Interviewer: The target is nucleoside 2-deoxyribosyltransferase from Lachnospiraceae.

Target sequence: MEKCFVIMPFEKNLDEVYHRLIKPTVEKKGYEVKRSDEIYGNQPIIEDITTEIRTANVLIADVTGKNPNVNYELGYAHALGKEVIIITQDINDIPFDYRHRRAIIYKTTDFDWKDKLEKALSRTLDVVMKK

Starting minibinder: GIEEYEREYDETEKEMAELAAAEAKGSKHADEIAKHYYQYIRSIQKAEKSNKSEEEVLREILELEKEFLKKIKKILAQ

Predicted starting complex, target first:
């Protein structure tokens, strides 16, 4: 099964974005998807996070709010050459190493934001799956 | 406030990414670094889900980042 790991801040408002939009969209494409708070096992938990990044076929990184844990996990994934889909509510939050890449921008204040984000994410995942 | 947080975040953004890249490439201290990263992540999660104000949470996150960076730099310098 293809694996997707989601890197994002742990803010309460982003929990809804993850559970109601990101996770269902990715699962509909046939991926097993996890965030760091969903990792279970007998191994040390930090090995589980870095193992999930190493074994993920694609990563989604929500960089909204400039959270330092997102920086670390993105740097880890970047050093490994992983496929990373950047999403954000604010284009100015995109880290300097990713400024030249296309990002999916979404605003939860837009009435149609769920449909827009789902479509953009689905389209991007389709491209990644063909690689 | 928020402006202070963003300024300090911008100052450390590259350093965090560089430390993560070094660890990804097979640091001999990988297990120790992973343990500190997990503790750091759990502390951020607790701060974000607390009843504290936004400014209090951001200050706590900054302190947690400083502590993590200091610890990892010492480990990598060994």
């Amino acid at each position: 099964m293809e694996k997707c790991f989601v890197i994002m801040p742990f803010e309460k408002n982003l929990d809804e974005v993850y559970h109601r939009l990101i996770k269902p969209t990715v699962e509909k494409k046939g991926y097993e998807v996890k965030r760091s708070d969903e990792i279970y096992g007998n191994q040390p938990i930090i090995e589980d996070i870095t193992t999930e990044i190493r074994t993920a076929n694609v990563l989604i990184a929500d960089v909204t709010g400039k959270n330092p844990n997102v920086n670390y996990e993105l740097g880890y994934a970047h050093a490994l050459g992983k496929e990373v889909i950047i999403i954000t509510q604010d284009i100015n939050d995109i880290p300097f190493d990713y400024r030249h890449r296309r990002a999916i921008i979404y605003k939860t204040t837009d009435f149609d934001w769920k449909d827009k984000l789902e479509k953009a994410l689905s389209r991007t995942l389709d491209v990644v799956m063909k690689k | 406030g928020i402006e202070e947080y963003e300024r300090e975040y911008d100052e450390t953004e590259k350093e965090m990414a560089e430390l993560a890249a070094a660890e990804a490439k097979g640091s001999k201290h990988a297990d120790e670094i992973a343990k500190h990263y997990y503790q750091y992540i759990r502390s951020i999660q607790k701060a974000e889900k607390s009843n504290k104000s936004e400014e209090e949470v951001l200050r706590e996150i900054l302190e947690l980042e400083k502590e993590f960076l200091k610890k990892i730099k010492k480990i990598l310098a060994q």

Designer: Every structure and binding outcome here is a computed prediction, not a measurement.

Interviewer: The first variant is E13S+E48Y. Binder Glu13 touches target Pro95 and hydrogen-bonds to Phe96's backbone, while binder Glu48 grazes target Phe10, Glu11 and Asn67. My colleague expects weaker binding. Do you?

Designer: No, predicted binding is stronger, and this becomes the working design. Ser13 makes little contact, but Tyr48 rests against target Phe10 and Glu11 and hydrogen-bonds to Asn67. An aromatic ring may suit that loop better than another negative charge.

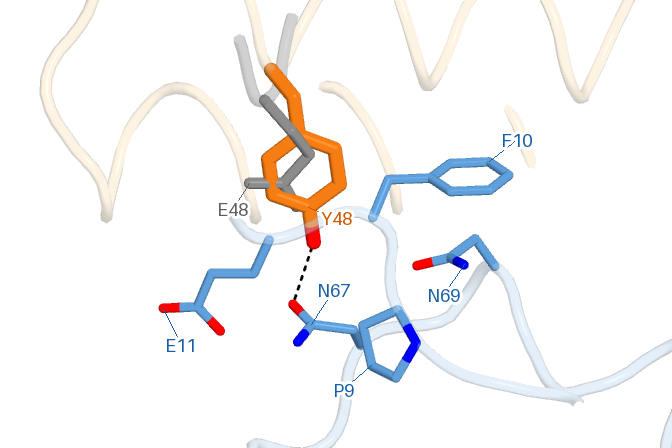
E48Y near target Phe10, Glu11 and Asn67, with the old side chain gray, the new one orange and target residues blue. In every panel, a dashed line is a polar contact in that particular model; a bond that most other predictions lack is treated as absent in the text.

Interviewer: In A20G+Y37L, binder Ala20 starts against target Tyr72, Gly75 and Tyr76. Binder Tyr37 touches target Ile49 and Tyr72 and hydrogen-bonds to Glu73. Do these mutations reduce affinity?

Designer: Yes, predicted affinity falls, so both are dropped. Gly20 hardly reaches the target, and Leu37 keeps only target Tyr72. The lost packing and hydroxyl could both matter.

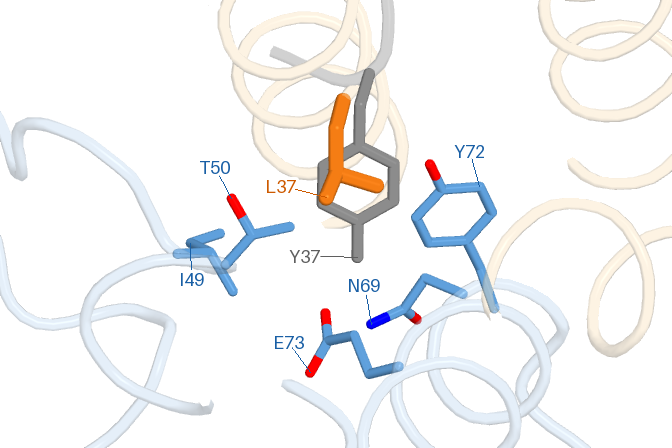
Y37L near target Ile49, Tyr72 and Glu73.

Interviewer: Rate A17F+Y38L+K49R: helps, hurts or neutral? On helix 1, Ala17 skims target Gly75, Asp97 and Tyr98. On helix 2, Tyr38 meets target Pro44 and Ile46, and Lys49 has no stable partner.

Designer: It helps greatly in the prediction, and all three carry forward. The binder shifts, and Phe17 nestles among target Asn71, Leu74, Gly75, His78, Pro95, Asp97 and Tyr98. Leu38 meets target Glu47 and Ile49, and Arg49 forms a salt bridge with target Asp37. Filling the space around position 17 is a plausible cause, though no mutation is isolated.

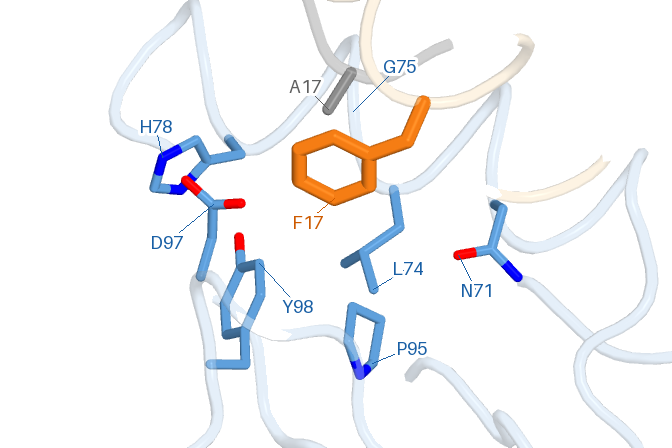
A17F among target Leu74, Gly75, His78 and Tyr98.

Interviewer: Would L38R+Y40F hurt the grip? Binder Leu38 lies against target Glu47 and Ile49, and binder Tyr40 against target Asn69.

Designer: Yes, modelled binding weakens sharply, so the working design stays. Arg38 moves to target Pro44 and Ile45, Phe40 moves to target Pro68, and helix 1 contacts rearrange. The damage may therefore extend beyond the mutated sites.

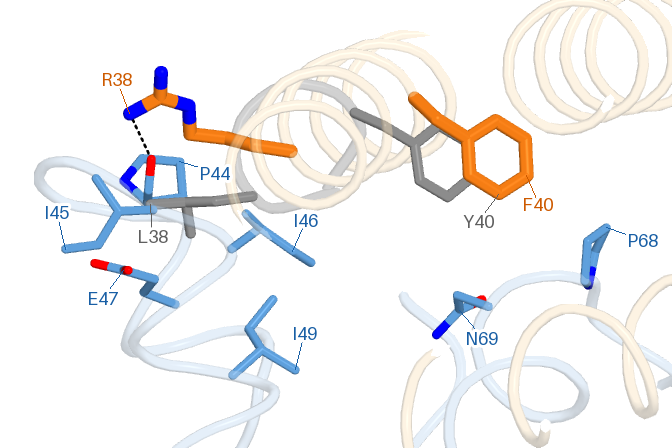
L38R+Y40F near target Pro44, Ile45, Pro68 and Asn69.

Interviewer: L38R+I44M+I72A changes that same leucine, along with binder Ile44, which touches target Phe10 and Asn69, and binder Ile72, which has no lasting target contact. Is my colleague right to expect poorer binding?

Designer: Yes, the prediction is much poorer, and the variant is set aside. Arg38 hydrogen-bonds to target Glu47's backbone, Met44 keeps only target Phe10, and Ala72 remains uninvolved. Arg38 appears in both of these setbacks, making it a suspect.

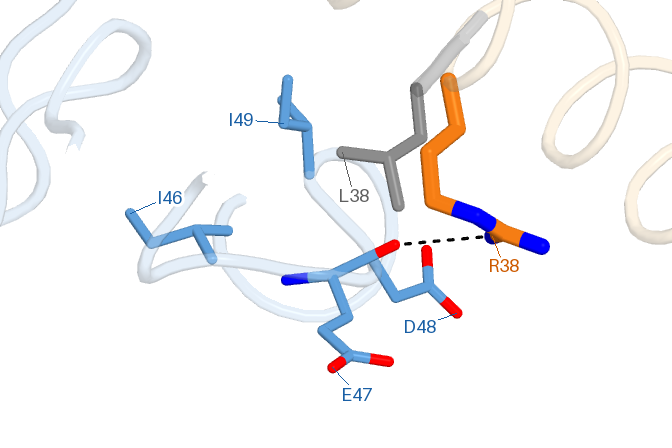
L38R near target Glu47 and Ile49.

Interviewer: Does Y9F+I41F lower affinity? Binder Tyr9 touches target Pro68 and hydrogen-bonds to Asn67. Binder Ile41 sits among target Phe10, Ile49 and Asn69.

Designer: Yes, computed affinity drops, and neither is kept. Phe9 lacks the hydroxyl for that bond. Phe41 trades target Asn69 for Ser36, while binder Arg42 and Gln45 lose their hydrogen bonds to Ser36, perhaps displaced by the ring.

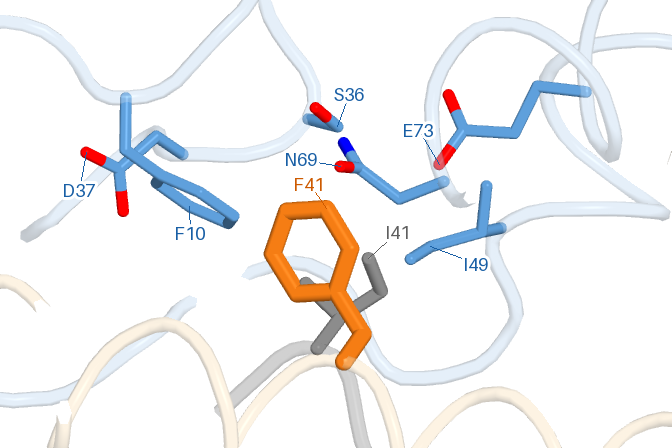
I41F near target Phe10, Ser36 and Ile49.

Interviewer: How would you rate F17H+L38A+Y48E? Binder Phe17 occupies the site by target Leu74 and Tyr98, binder Leu38 touches target Glu47 and Ile49, and binder Tyr48 covers target Phe10 and Glu11.

Designer: It hurts predicted binding badly and is discarded. The binder shifts, and His17 hydrogen-bonds to target Asn71 and Asp97 but loses Leu74 and His78. Ala38 loses contact, and Glu48 brings like charge near target Glu11. The new polar bonds apparently cannot offset these costs.

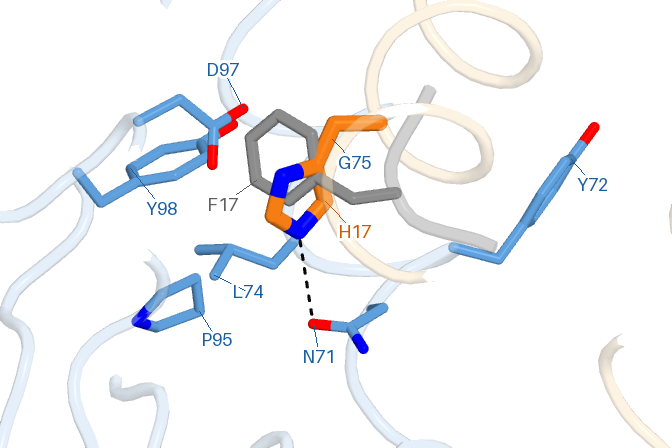
F17H near target Asn71, Leu74 and Asp97.

Interviewer: Would L38V+Q45M+R49F loosen the hold? Besides Leu38, it replaces binder Gln45, which touches target Phe10 and Asp37 and hydrogen-bonds to Ser36, and binder Arg49, which pairs with target Asp37.

Designer: Yes, considerably in the model, so nothing carries forward. Val38 barely reaches the target. Met45 and Phe49 both meet target Ile39, but the hydrogen bond and salt bridge disappear. That edge may prefer polar partners.

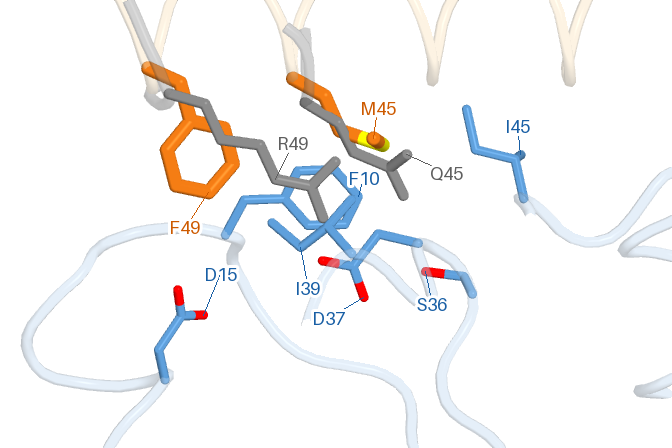
Q45M+R49F near target Ser36, Asp37 and Ile39.

Interviewer: My colleague thinks predicted binding will be weaker with A24V+R42K+F68I. Binder Ala24 touches target Tyr76 and Leu80, binder Arg42 hydrogen-bonds to the target backbone at Ser36 and Ile46, and binder Phe68 meets target Tyr72. Your opinion?

Designer: The prediction agrees, by a wide margin, so the working design stands. Val24 adds target Ala79, but Lys42 and Ile68 both lose contact. Lysine offers fewer hydrogen-bond donors and isoleucine has less reach, which may explain the losses.

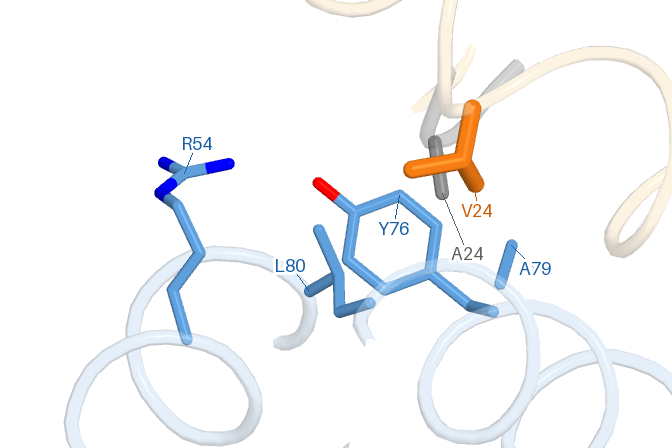
A24V near target Tyr76, Ala79 and Leu80.

Interviewer: Does A21V+I41L+E65S reduce affinity? Binder Ala21 touches target Gly75, binder Ile41 meets target Phe10, Ile49 and Asn69, and Glu65, on binder helix 3, touches target Pro68.

Designer: No, predicted affinity rises, making this the working design. Val21 extends to target Ala79, while Leu41 and Ser65 keep the same partners. Binder Tyr48 regains its bond to target Asn67 as binder Tyr9 loses its own. A snugger fit is plausible, but the credit cannot be divided.

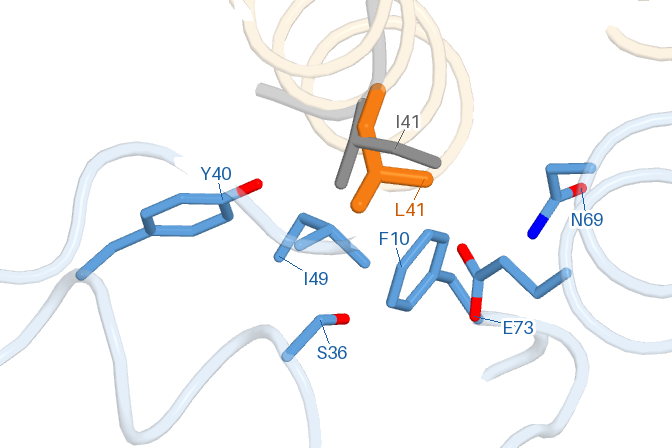
I41L among target Phe10, Ile49 and Asn69.

Interviewer: Helpful, harmful or neutral: A24V+L38P+F68Y? Binder Ala24 touches target Tyr76 and Leu80, binder Leu38 now meets target Tyr40, Glu47 and Ile49, and binder Phe68 touches target Tyr72.

Designer: Neutral in the prediction, and not adopted. Val24 again adds target Ala79, Tyr68 hydrogen-bonds to target Tyr72, and Pro38 only brushes target Ile45. Either gains offset losses, or Leu38 matters less than the earlier variants suggest.

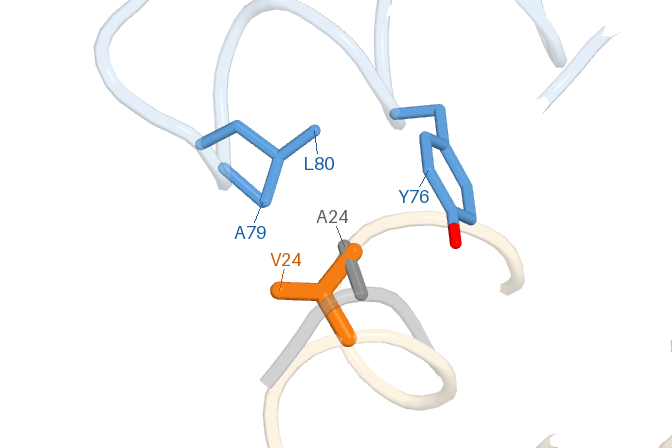
A24V beside target Tyr76, Ala79 and Leu80.

Interviewer: Would L41Y+S65L weaken the grip? Binder Leu41 sits among target Phe10, Ile49 and Asn69, and binder Ser65 against target Pro68.

Designer: Yes, modelled binding suffers heavily, and both are dropped. Leu65 still touches target Pro68. Tyr41 hydrogen-bonds to target Ser36 and Asp37's backbone but leaves Asn69, and binder Tyr48 loses target Glu11 and Asn67. As with phenylalanine, the ring may be too bulky here.

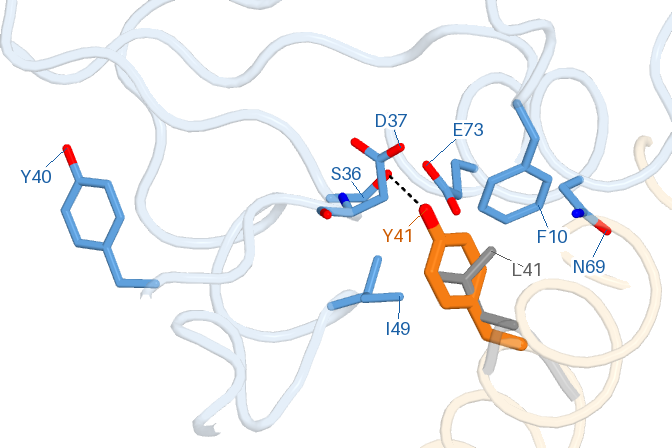
L41Y near target Phe10, Ser36 and Asp37.

Interviewer: V21A+Y48S+F68K changes binder Val21, on target Gly75 and Ala79; binder Tyr48, on target Phe10, Glu11 and Asn67; and binder Phe68, on target Tyr72. Is its predicted binding weaker, as my colleague suspects?

Designer: Yes, it is predicted to be far weaker and is not kept. The model cannot place the binder reliably, so new contacts are unknown. Removing packing from every helix at once may be the cause.

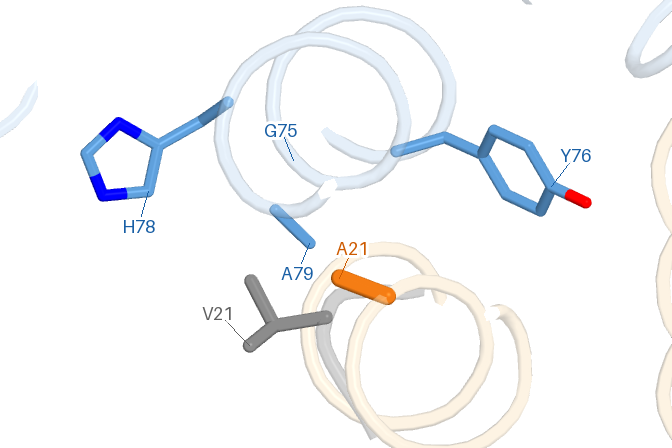
V21A near target Gly75 and Ala79, with the variant overlaid on the earlier design's pose.

Interviewer: Does D10N+I33A cost affinity? Binder Asp10 forms a salt bridge with target Lys66, and binder Ile33 just brushes target Tyr72.

Designer: No, computed affinity is about level, and the working design stays. Asn10 still touches target Lys66 without the charge pairing, and Ala33 has no steady partner. The salt bridge seems dispensable.

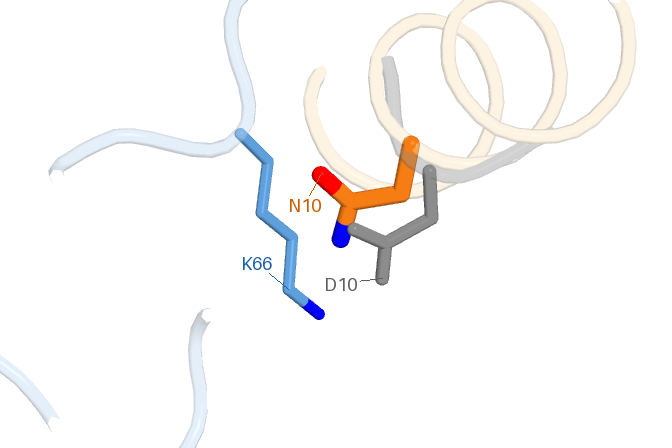
D10N beside target Lys66.

Interviewer: What is your rating for A34K+I44R? Binder Ala34 grazes target Glu47, Asp48 and Thr50, and binder Ile44 rests on target Phe10.

Designer: It hurts predicted binding, so neither stays. Lys34 forms a salt bridge with target Asp48, and Arg44 hydrogen-bonds to target Asn67 and Asn69. However, Arg44 leaves target Phe10, and binder Thr12 and Ile61 leave target Pro68. That packing may be worth more than the new bonds.

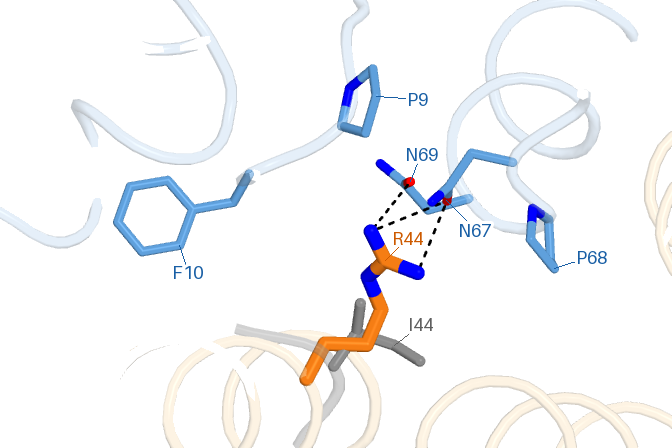
I44R near target Phe10, Asn67 and Asn69.

Interviewer: Would Y9D+A20Y+L38M hurt the hold? Binder Tyr9 touches target Pro68, binder Ala20 meets target Tyr72, Gly75 and Tyr76, and binder Leu38 meets target Tyr40, Glu47 and Ile49.

Designer: Yes, the predicted loss is large, and the variant is dropped. Asp9 makes only glancing contact, and Met38 loses target Tyr40. Tyr20 hydrogen-bonds to target Tyr72, but binder Val21 loses target Gly75 and binder Ala24 loses target Tyr76. The ring may prop the helices apart.

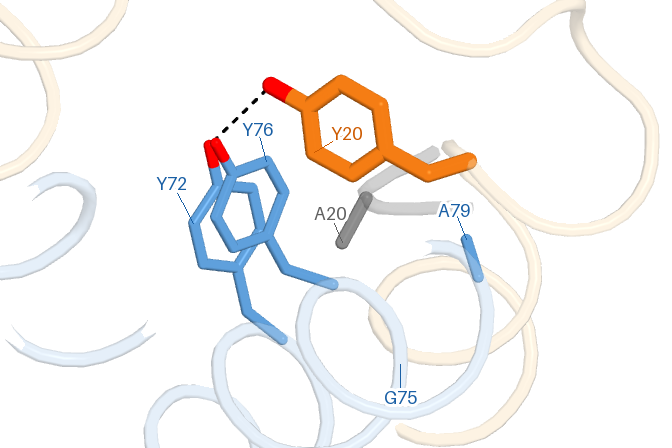
A20Y near target Tyr72, Gly75 and Tyr76.

Interviewer: My colleague expects poorer binding from Y9W+A34Y+L41H. Binder Tyr9 touches target Pro68, binder Ala34 skims the target around Asp48, and binder Leu41 meets target Phe10, Ile49 and Asn69. Do you agree?

Designer: No, predicted binding is comparable, so the working design remains. Trp9 hydrogen-bonds to the target backbone at Gly65 and Lys66, Tyr34 to target Asp48, and His41 to target Glu73. The smaller ring at 41 seems tolerable, but the contacts don't explain why these bonds bring no gain.

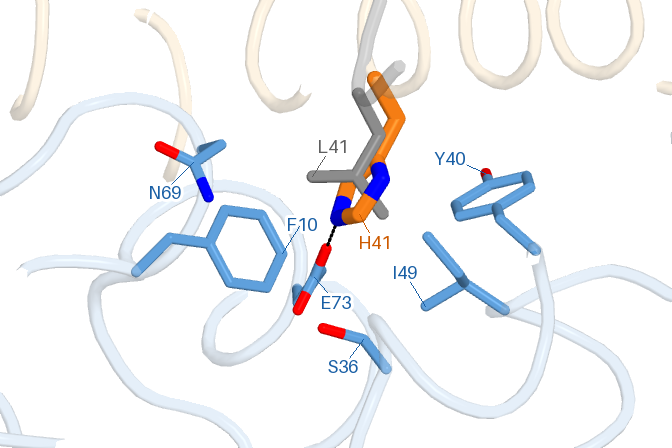
L41H near target Phe10, Ile49 and Glu73.

Interviewer: Which design comes out best overall?

Designer: The one carrying E13S+A17F+A21V+Y38L+I41L+E48Y+K49R+E65S. It has a confidently modelled interface and is predicted to bind far better than the start.

Final sequence: GIEEYEREYDETSKEMFELAVAEAKGSKHADEIAKHYLQYLRSIQKAYRSNKSEEEVLREILELSKEFLKKIKKILAQ

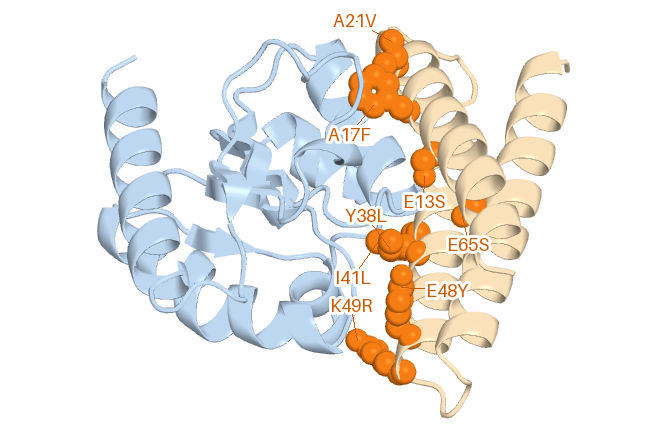
The final complex, with the target pale blue, the binder pale orange and side chains that differ from the start as orange spheres.

Interviewer: What does this target want from a binder?

Designer: The predictions favor close packing along the target helix from Pro68 to Leu80, though all the evidence comes from combined mutations. On binder helix 1, that means phenylalanine at 17, alanine at 20, and small hydrophobic residues at 21 and 24. On helix 3, an aromatic at 68 covers target Tyr72.

On helix 2, they favor Tyr37 bonding to target Glu73, with Leu41, Ile44 and Tyr48 gathered around target Phe10. Leucine is a reasonable choice at 38, though not essential. Polar residues at 42, 45 and 49 are worth keeping, even though their earlier hydrogen bonds and salt bridge are not evident in the final model.

They disfavor glycine or tyrosine at 20, arginine at 38, phenylalanine or tyrosine at 41, negative charge beside target Glu11, and giving up packing for extra polar bonds.